User: How can a small protein grip a site made largely of β-strands, where charged side chains are interspersed with a few greasy ones? The target is a carboxypeptidase regulatory-like domain-containing protein from Planctomycetaceae, and the binder has 71 residues.

Target: MNNGTLKNGSRFSVPSCLLWLALSAIAGCWGGSGALPYERAAVSGTVTWKGSPLESGMIRFVPDTEVIKGQVAGKPVFGRIENGNYQIPADKGPTVGKNRVEITSYRKTGKKRQEEDSVIEEQVQFLPDNYNTNSSLTADVTAGENAINFDL

Starting binder: MKEIRVYEVEKPKGDIVFIFIFEVDEDSKKVKLLDFLGYDKKDEFYDFDDIKGSEEFKKNYEKLLKYLKKL

The two are predicted to dock like this:
């Protein structure tokens, strides 16, 4: 059963940060060429909605640090919120520094349709847009482990 | 009038689930992709730039556009 791994340069793995440790020892760092350096950290915490745990959702950390030559270091990362809790381990965690935070909770409408070999299902955003599309939520992520809670 | 539409696209036997967020202008019938995310069914989220370039993203995005044109 072939399962869709993302095929784009996500194989980063290959020419990039892993094998080429030996190459980098000789020629220095090739894995970060052309990109600003950044450090990742672990984050975890709680998310409540009107005083109760957010039953399910997603939390997105978007790097929002100093712009250098038109770039912000790091990449957006996601975590799943389940029963009001989320956890993103350090190796997949957000960029150390200031982050803008988006919290979403998509709810299935039950409207779904088969389109070729796929199922398309309509969803609605349960949370107000000021927590996602127009979010003003922020987080200061420090090296190591972070506990960051959101009361919506 | 512009509205936000959210769609999940999944192959039953596939590993990846995509969520696409669109702005739909009901008057002009124009559709604009605002955001997307992809995750495997083990809840690992993929790098945004890596997902965007993938063959699976392209296929699922095109299927969704086909569906939206029927609206």
């Amino acid at each position: 059963m072939n399962n869709g791994t993302l095929k784009n340069g996500s194989r980063f793995s290959v020419p990039s940060c892993l094998l080429w440790l030996a190459l980098s020892a000789i020629a220095g760092c090739w894995g970060g060429s052309g990109a600003l350096p950044y450090e990742r950290a672990a984050v975890s915490g709680t998310v409540t909605w009107k005083g109760s745990p957010l039953e399910s959702g997603m939390i997105r950390f978007v790097p929002d640090t100093e712009v250098i030559k038109g770039q912000v270091a790091g990449k957006p990362v996601f975590g799943r919120i389940e029963n009001g809790n989320y956890q993103i381990p350090a190796d997949k965690g957000p960029t150390v520094g200031k982050n803008r935070v988006e919290i979403t909770s998509y709810r299935k409408t039950g409207k779904k349709r088969q389109e070729e070999d796929s199922v398309i299902e309509e969803q609605v955003q349960f949370l107000p847009d000021n927590y996602n599309t127009n979010s003003s939520l922020t987080a200061d992520v420090t090296a190591g482990e972070n506990a960051i809670n959101f009361d919506l | 009038m512009k509205e936000i539409r959210v769609y999940e696209v999944e192959k039953p036997k596939g590993d990846i689930v995509f969520i696409f967020i669109f702005e739909v202008d009901e008057d002009s019938k124009k559709v604009k992709l605002l955001d997307f995310l992809g995750y495997d069914k083990k809840d690992e989220f993929y790098d945004f730039d890596d997902i965007k370039g993938s063959e699976e993203f392209k296929k699922n995005y095109e299927k969704l556009l086909k569906y939206l044109k029927k609206l």

Model: It has to satisfy backbone hydrogen bonds, cover nonpolar patches and accommodate the charges all at once. Every structure and binding effect discussed here is a computational prediction, with nothing measured. Each step makes substitutions in the incumbent, the best binder so far.

User: What does L71Q do?

Model: Computed binding stays about level, so the starting design remains the incumbent. The pose shifts, but neither side chain at this terminal loop position keeps a steady hold on the target.

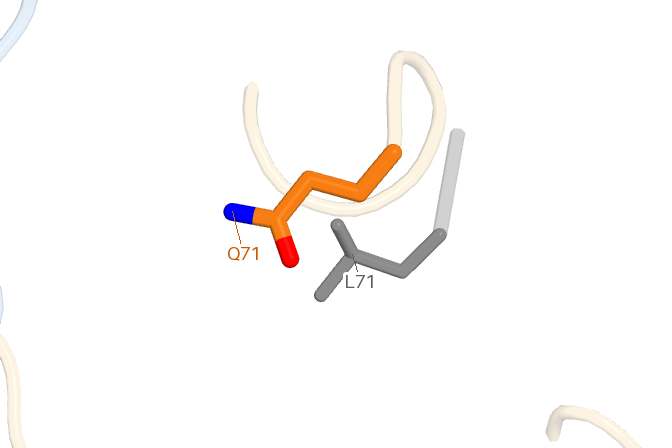
L71Q, with no target residue near enough to draw; close-ups show old side chains gray, new ones orange and target residues blue. Throughout, dashed lines are the polar contacts of just the one model drawn; a bond that most other predictions lack is treated as absent in the text.

User: And E8K, in the first strand?

Model: Computed binding is essentially unchanged, and E8 stays. Lysine turns a like-charge pairing with target E121 into a salt bridge and keeps the backbone hydrogen bond. However, the hydrogen bond to target Q123 gives way to packing and the pose moves, so gains and losses may cancel.

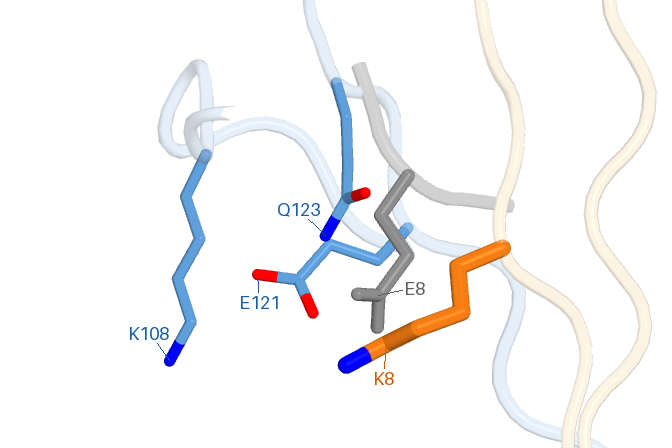
E8K with target K108, E121 and Q123.

User: What about L64V, in the helix?

Model: Computed binding goes up, giving a new incumbent. Leucine rests against target I120, whereas valine only grazes it in a shifted pose. A smaller nonpolar residue may let the helix settle differently, though the contacts alone don't explain the gain.

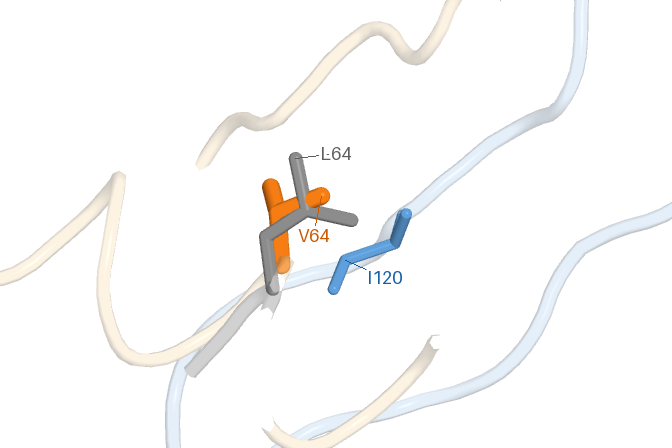
L64V with target I120.

User: How does I51V/K66R fare?

Model: It raises computed binding, and both are carried forward. Binder loop position 51 has no lasting target contact either way. R66 keeps the salt bridge to target E116 but drops lysine's packing on E115, while binder D47 lets go of target K75. These losses offer no clear reason for the improvement.

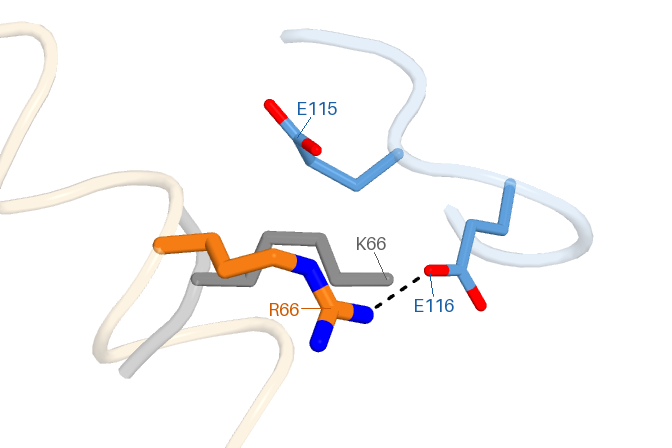
K66R with target E115 and E116.

User: And L37V/N60Q?

Model: Up goes computed binding, and the pair joins the incumbent. In the third strand, V37 covers target M58 and F78 as leucine did. In the helix, the longer Q60 hydrogen-bonds to target S118, which asparagine hardly reached. Binder P12 and V64 now pack against target V119 and I120 respectively, although binder Y39 leaves target M58. A snugger fit is plausible, but neither substitution can be credited alone.

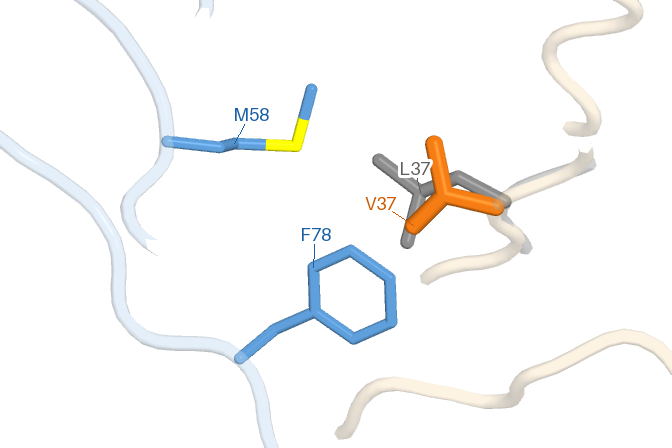
L37V with target M58 and F78.

User: What happens with K11H/D43W?

Model: Computed binding goes down, so the incumbent stands. In the binder's loop, H11 replaces a salt bridge and packing with a hydrogen bond to target D117. In the fourth strand, W43 lies against target R80 but cannot pair with its charge as aspartate did. Binder P12 and Y39 also lose packing. Giving up charge pairing is a likely cost.

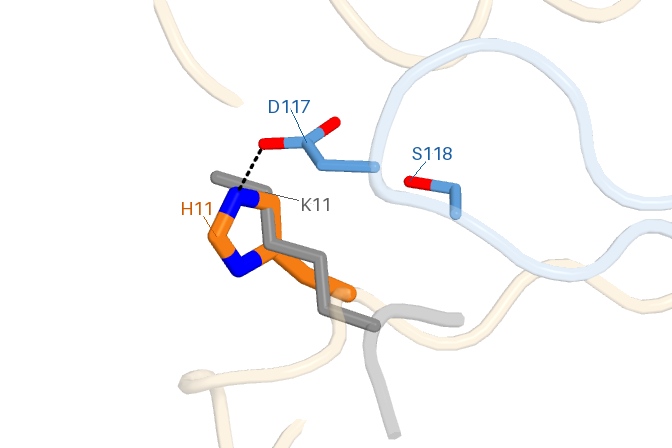
K11H with target D117 and S118.

User: What about I19E/D35E?

Model: This lowers computed binding and is discarded. E19, in the second strand, still meets target Y106, but puts a charge where isoleucine offered a greasy surface. E35, in the third, loses aspartate's salt bridge to target R60 while staying near the like charge of target E102. Either could be responsible.

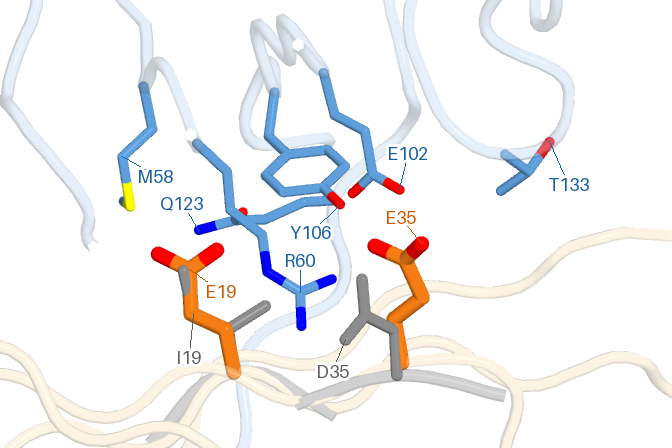
I19E/D35E with target residues including R60, E102 and Y106.

User: And D35E/D47E?

Model: Computed binding falls sharply, and neither is kept. Again E35 misses target R60 and remains beside E102. Binder loop residue 47, which previously just brushed target P76 and F78, now bridges to R60 and packs on F78. That evidently isn't enough, and binder E8, P12 and D43 lose packing too. The shorter acid may suit position 35, though D35E is never tested alone.

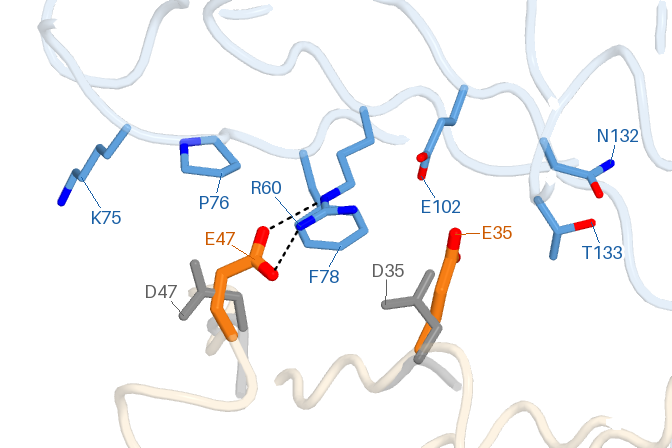
D35E/D47E with target residues including R60, P76, F78 and E102.

User: What comes of E3K/V6A?

Model: The result is a drop in computed binding, leaving the incumbent in place. Both lie in the first strand, where position 3 has no stable target contact with either charge. A6 retains valine's contacts with target Y106 and Q123, including the backbone hydrogen bond. Binder R5 and Y7 gain contacts, but E8, P12 and I19 lose packing, suggesting that the strand sits differently.

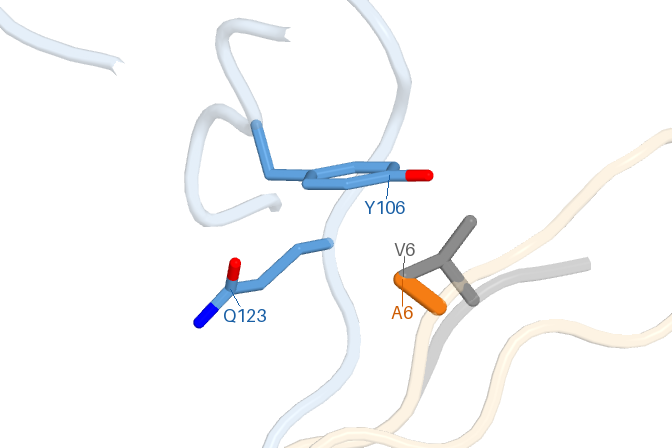
V6A with target Y106 and Q123.

User: How about I19P/D43F?

Model: Computed binding goes down steeply, and the pair is dropped. The prediction no longer places the binder reliably, so there are no new contacts to read. Previously, I19 packed on target Y106 and D43 paired with target R80. Proline lacks a backbone NH and could disrupt its strand, while phenylalanine removes the charge.

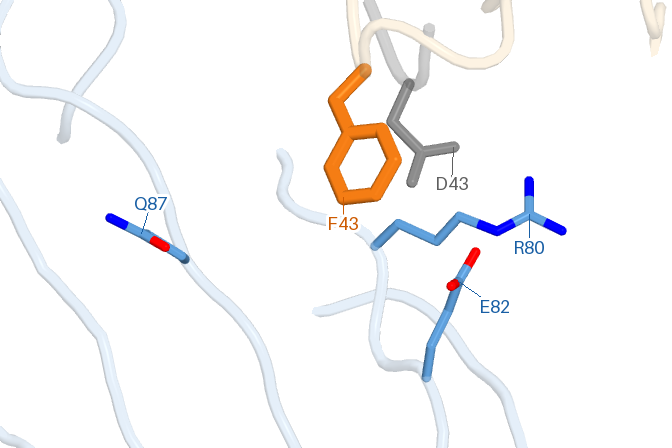
D43F with target R80, E82 and Q87.

User: And F36D/D43T?

Model: There is a large fall in computed binding, so the incumbent holds. F36, in the third strand, only skimmed target F78, and neither D36 nor T43 keeps a steady target contact. The pose shifts, and despite some new contacts, the salt bridges from binder 43 and 44 to target R80 and K92 disappear. Since F36 contributes little directly, it might support the binder's own fold.

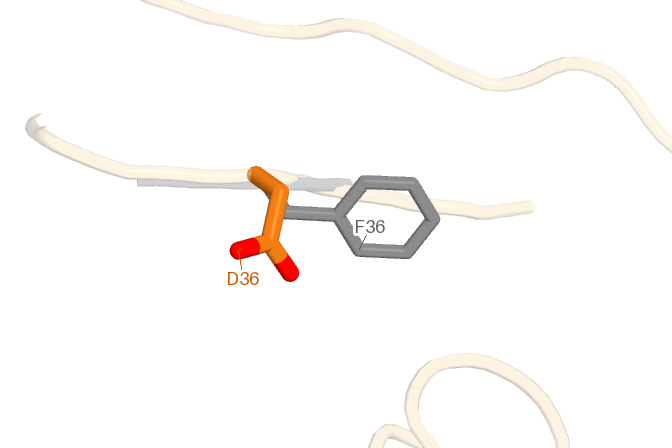
F36D, with no target residue near enough to draw.

User: What does V6A do by itself?

Model: It takes computed binding down, so V6 stays. Alanine again contacts target Y106 and Q123, yet binder I19 comes off Y106, E8 loses its packing on Q123, and K63 its packing on target S118. Valine's bulk and preference for strands probably help position its neighbors. This substitution could thus account for the loss seen with E3K/V6A.

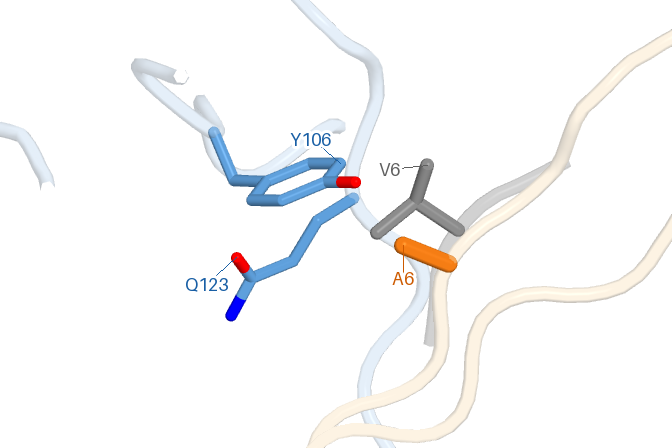
V6A with target Y106 and Q123.

User: What about Y7N/K70W?

Model: Computed binding drops a long way, and both are rejected. The first-strand tyrosine lay across target I120 and E122, which asparagine scarcely reaches. In the helix, W70 removes a like charge near target R113 but makes little contact with it. The pose moves, and the lost aromatic packing seems the likelier cause.

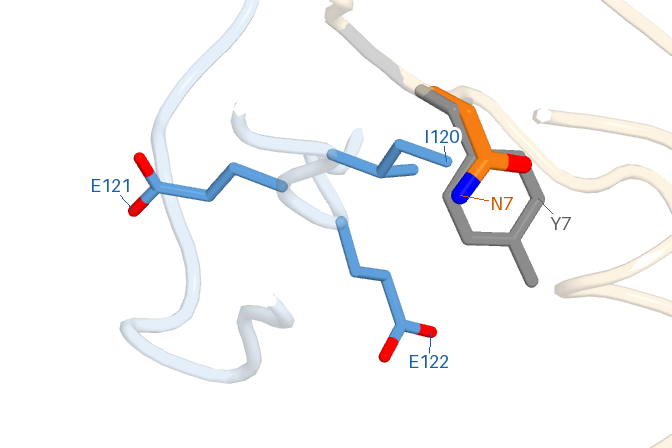
Y7N with target I120, E121 and E122.

User: And V64R?

Model: It sends computed binding far down, and valine is retained. Arginine still packs on target I120 and adds a salt bridge to target E115, but brings positive charge close to target R113. Binder K11, P12 and K63 all lose packing. With valine also ahead of leucine, this position appears to favor something small and nonpolar.

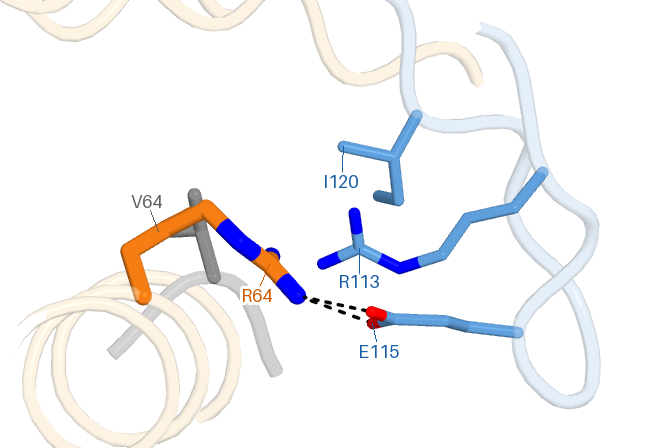
V64R with target R113, E115 and I120.

User: How does F45L/Y67N turn out?

Model: Computed binding is much lower, so the incumbent is unchanged. F45, in the fourth strand, spreads over target M58, F78, G79 and R80, where leucine makes only glancing contact. In the helix, N67 hydrogen-bonds to target R113 and E115 and still packs on R113, but loses tyrosine's contacts with target I120 and E122. New polar contacts apparently cannot replace the rings, though their separate shares are unknown.

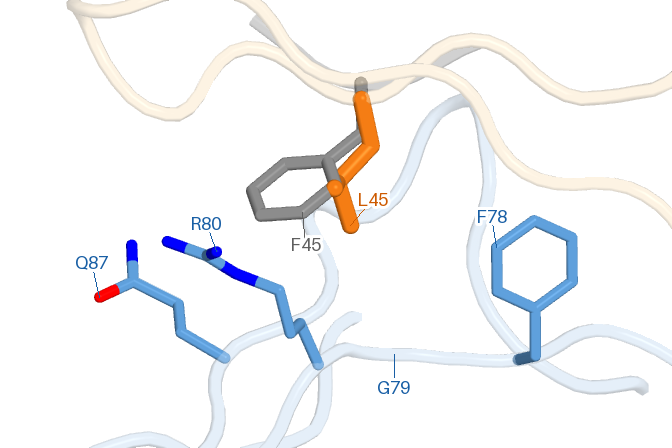
F45L with target F78, G79, R80 and Q87, the old binder overlaid on the new pose.

User: And Y7H/E44M?

Model: Computed binding declines, and neither is adopted. H7 preserves the packing on target I120 and E122. In the fourth strand, M44 gives up glutamate's salt bridge to target K92 and leans on target R80 instead. The shifted pose adds salt bridges from binder E8 and D47 to target K108 and K75. The lost K92 pairing or the smaller, more polar ring could explain the decline.

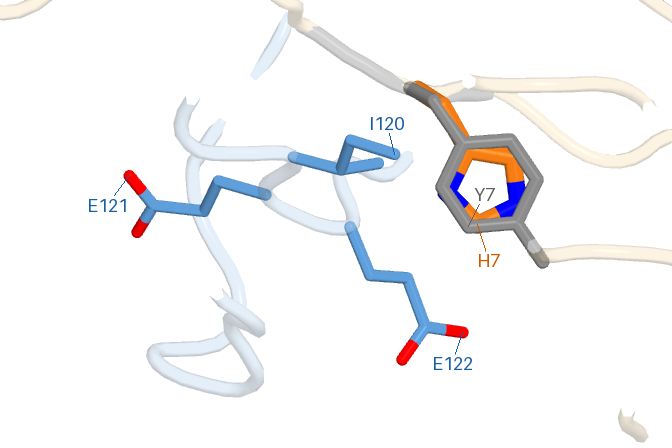
Y7H with target I120, E121 and E122, the old binder overlaid on the new pose.

User: Which design comes out best?

Model: The one carrying L37V/I51V/N60Q/L64V/K66R. Its computed binding is far above the starting design's, and its interface is confidently predicted.

Final binder: MKEIRVYEVEKPKGDIVFIFIFEVDEDSKKVKLLDFVGYDKKDEFYDFDDVKGSEEFKKQYEKVLRYLKKL

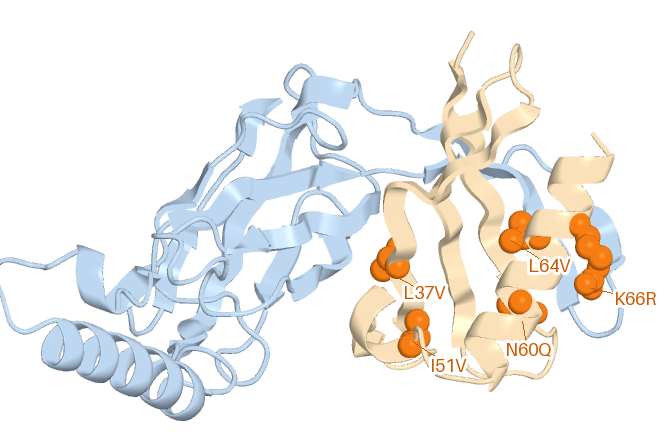
The final complex, with the target pale blue, the binder pale orange and side chains that differ from the start as orange spheres.

User: So what does this target want from a binder?

Model: The predictions favor a strand whose backbone, at binder positions 6, 8 and 10, pairs with target Q123, E121 and V119. Around it they favor nonpolar cover: binder V6, I19 and I21 on target Y106, and binder Y7, V9, V64 and Y67 on target I120. A second patch, around target M58 and F78, takes binder V37 and the aromatic F45.

Polar partners complete the modelled interface. Binder acids D35, D43 and E44 meet target R60, R80 and K92, binder bases K11, K63 and R66 meet target D117 and E116, and binder Q60 reaches target S118.

The evidence is most direct for valine at 6 and 64, and for tolerance at 8 and 71. Paired substitutions suggest avoiding smaller residues at 7, 45 and 67, charge or proline at 19, a longer acid at 35, and neutral residues at 11, 43 and 44. An added salt bridge that comes with lost packing is not predicted to pay.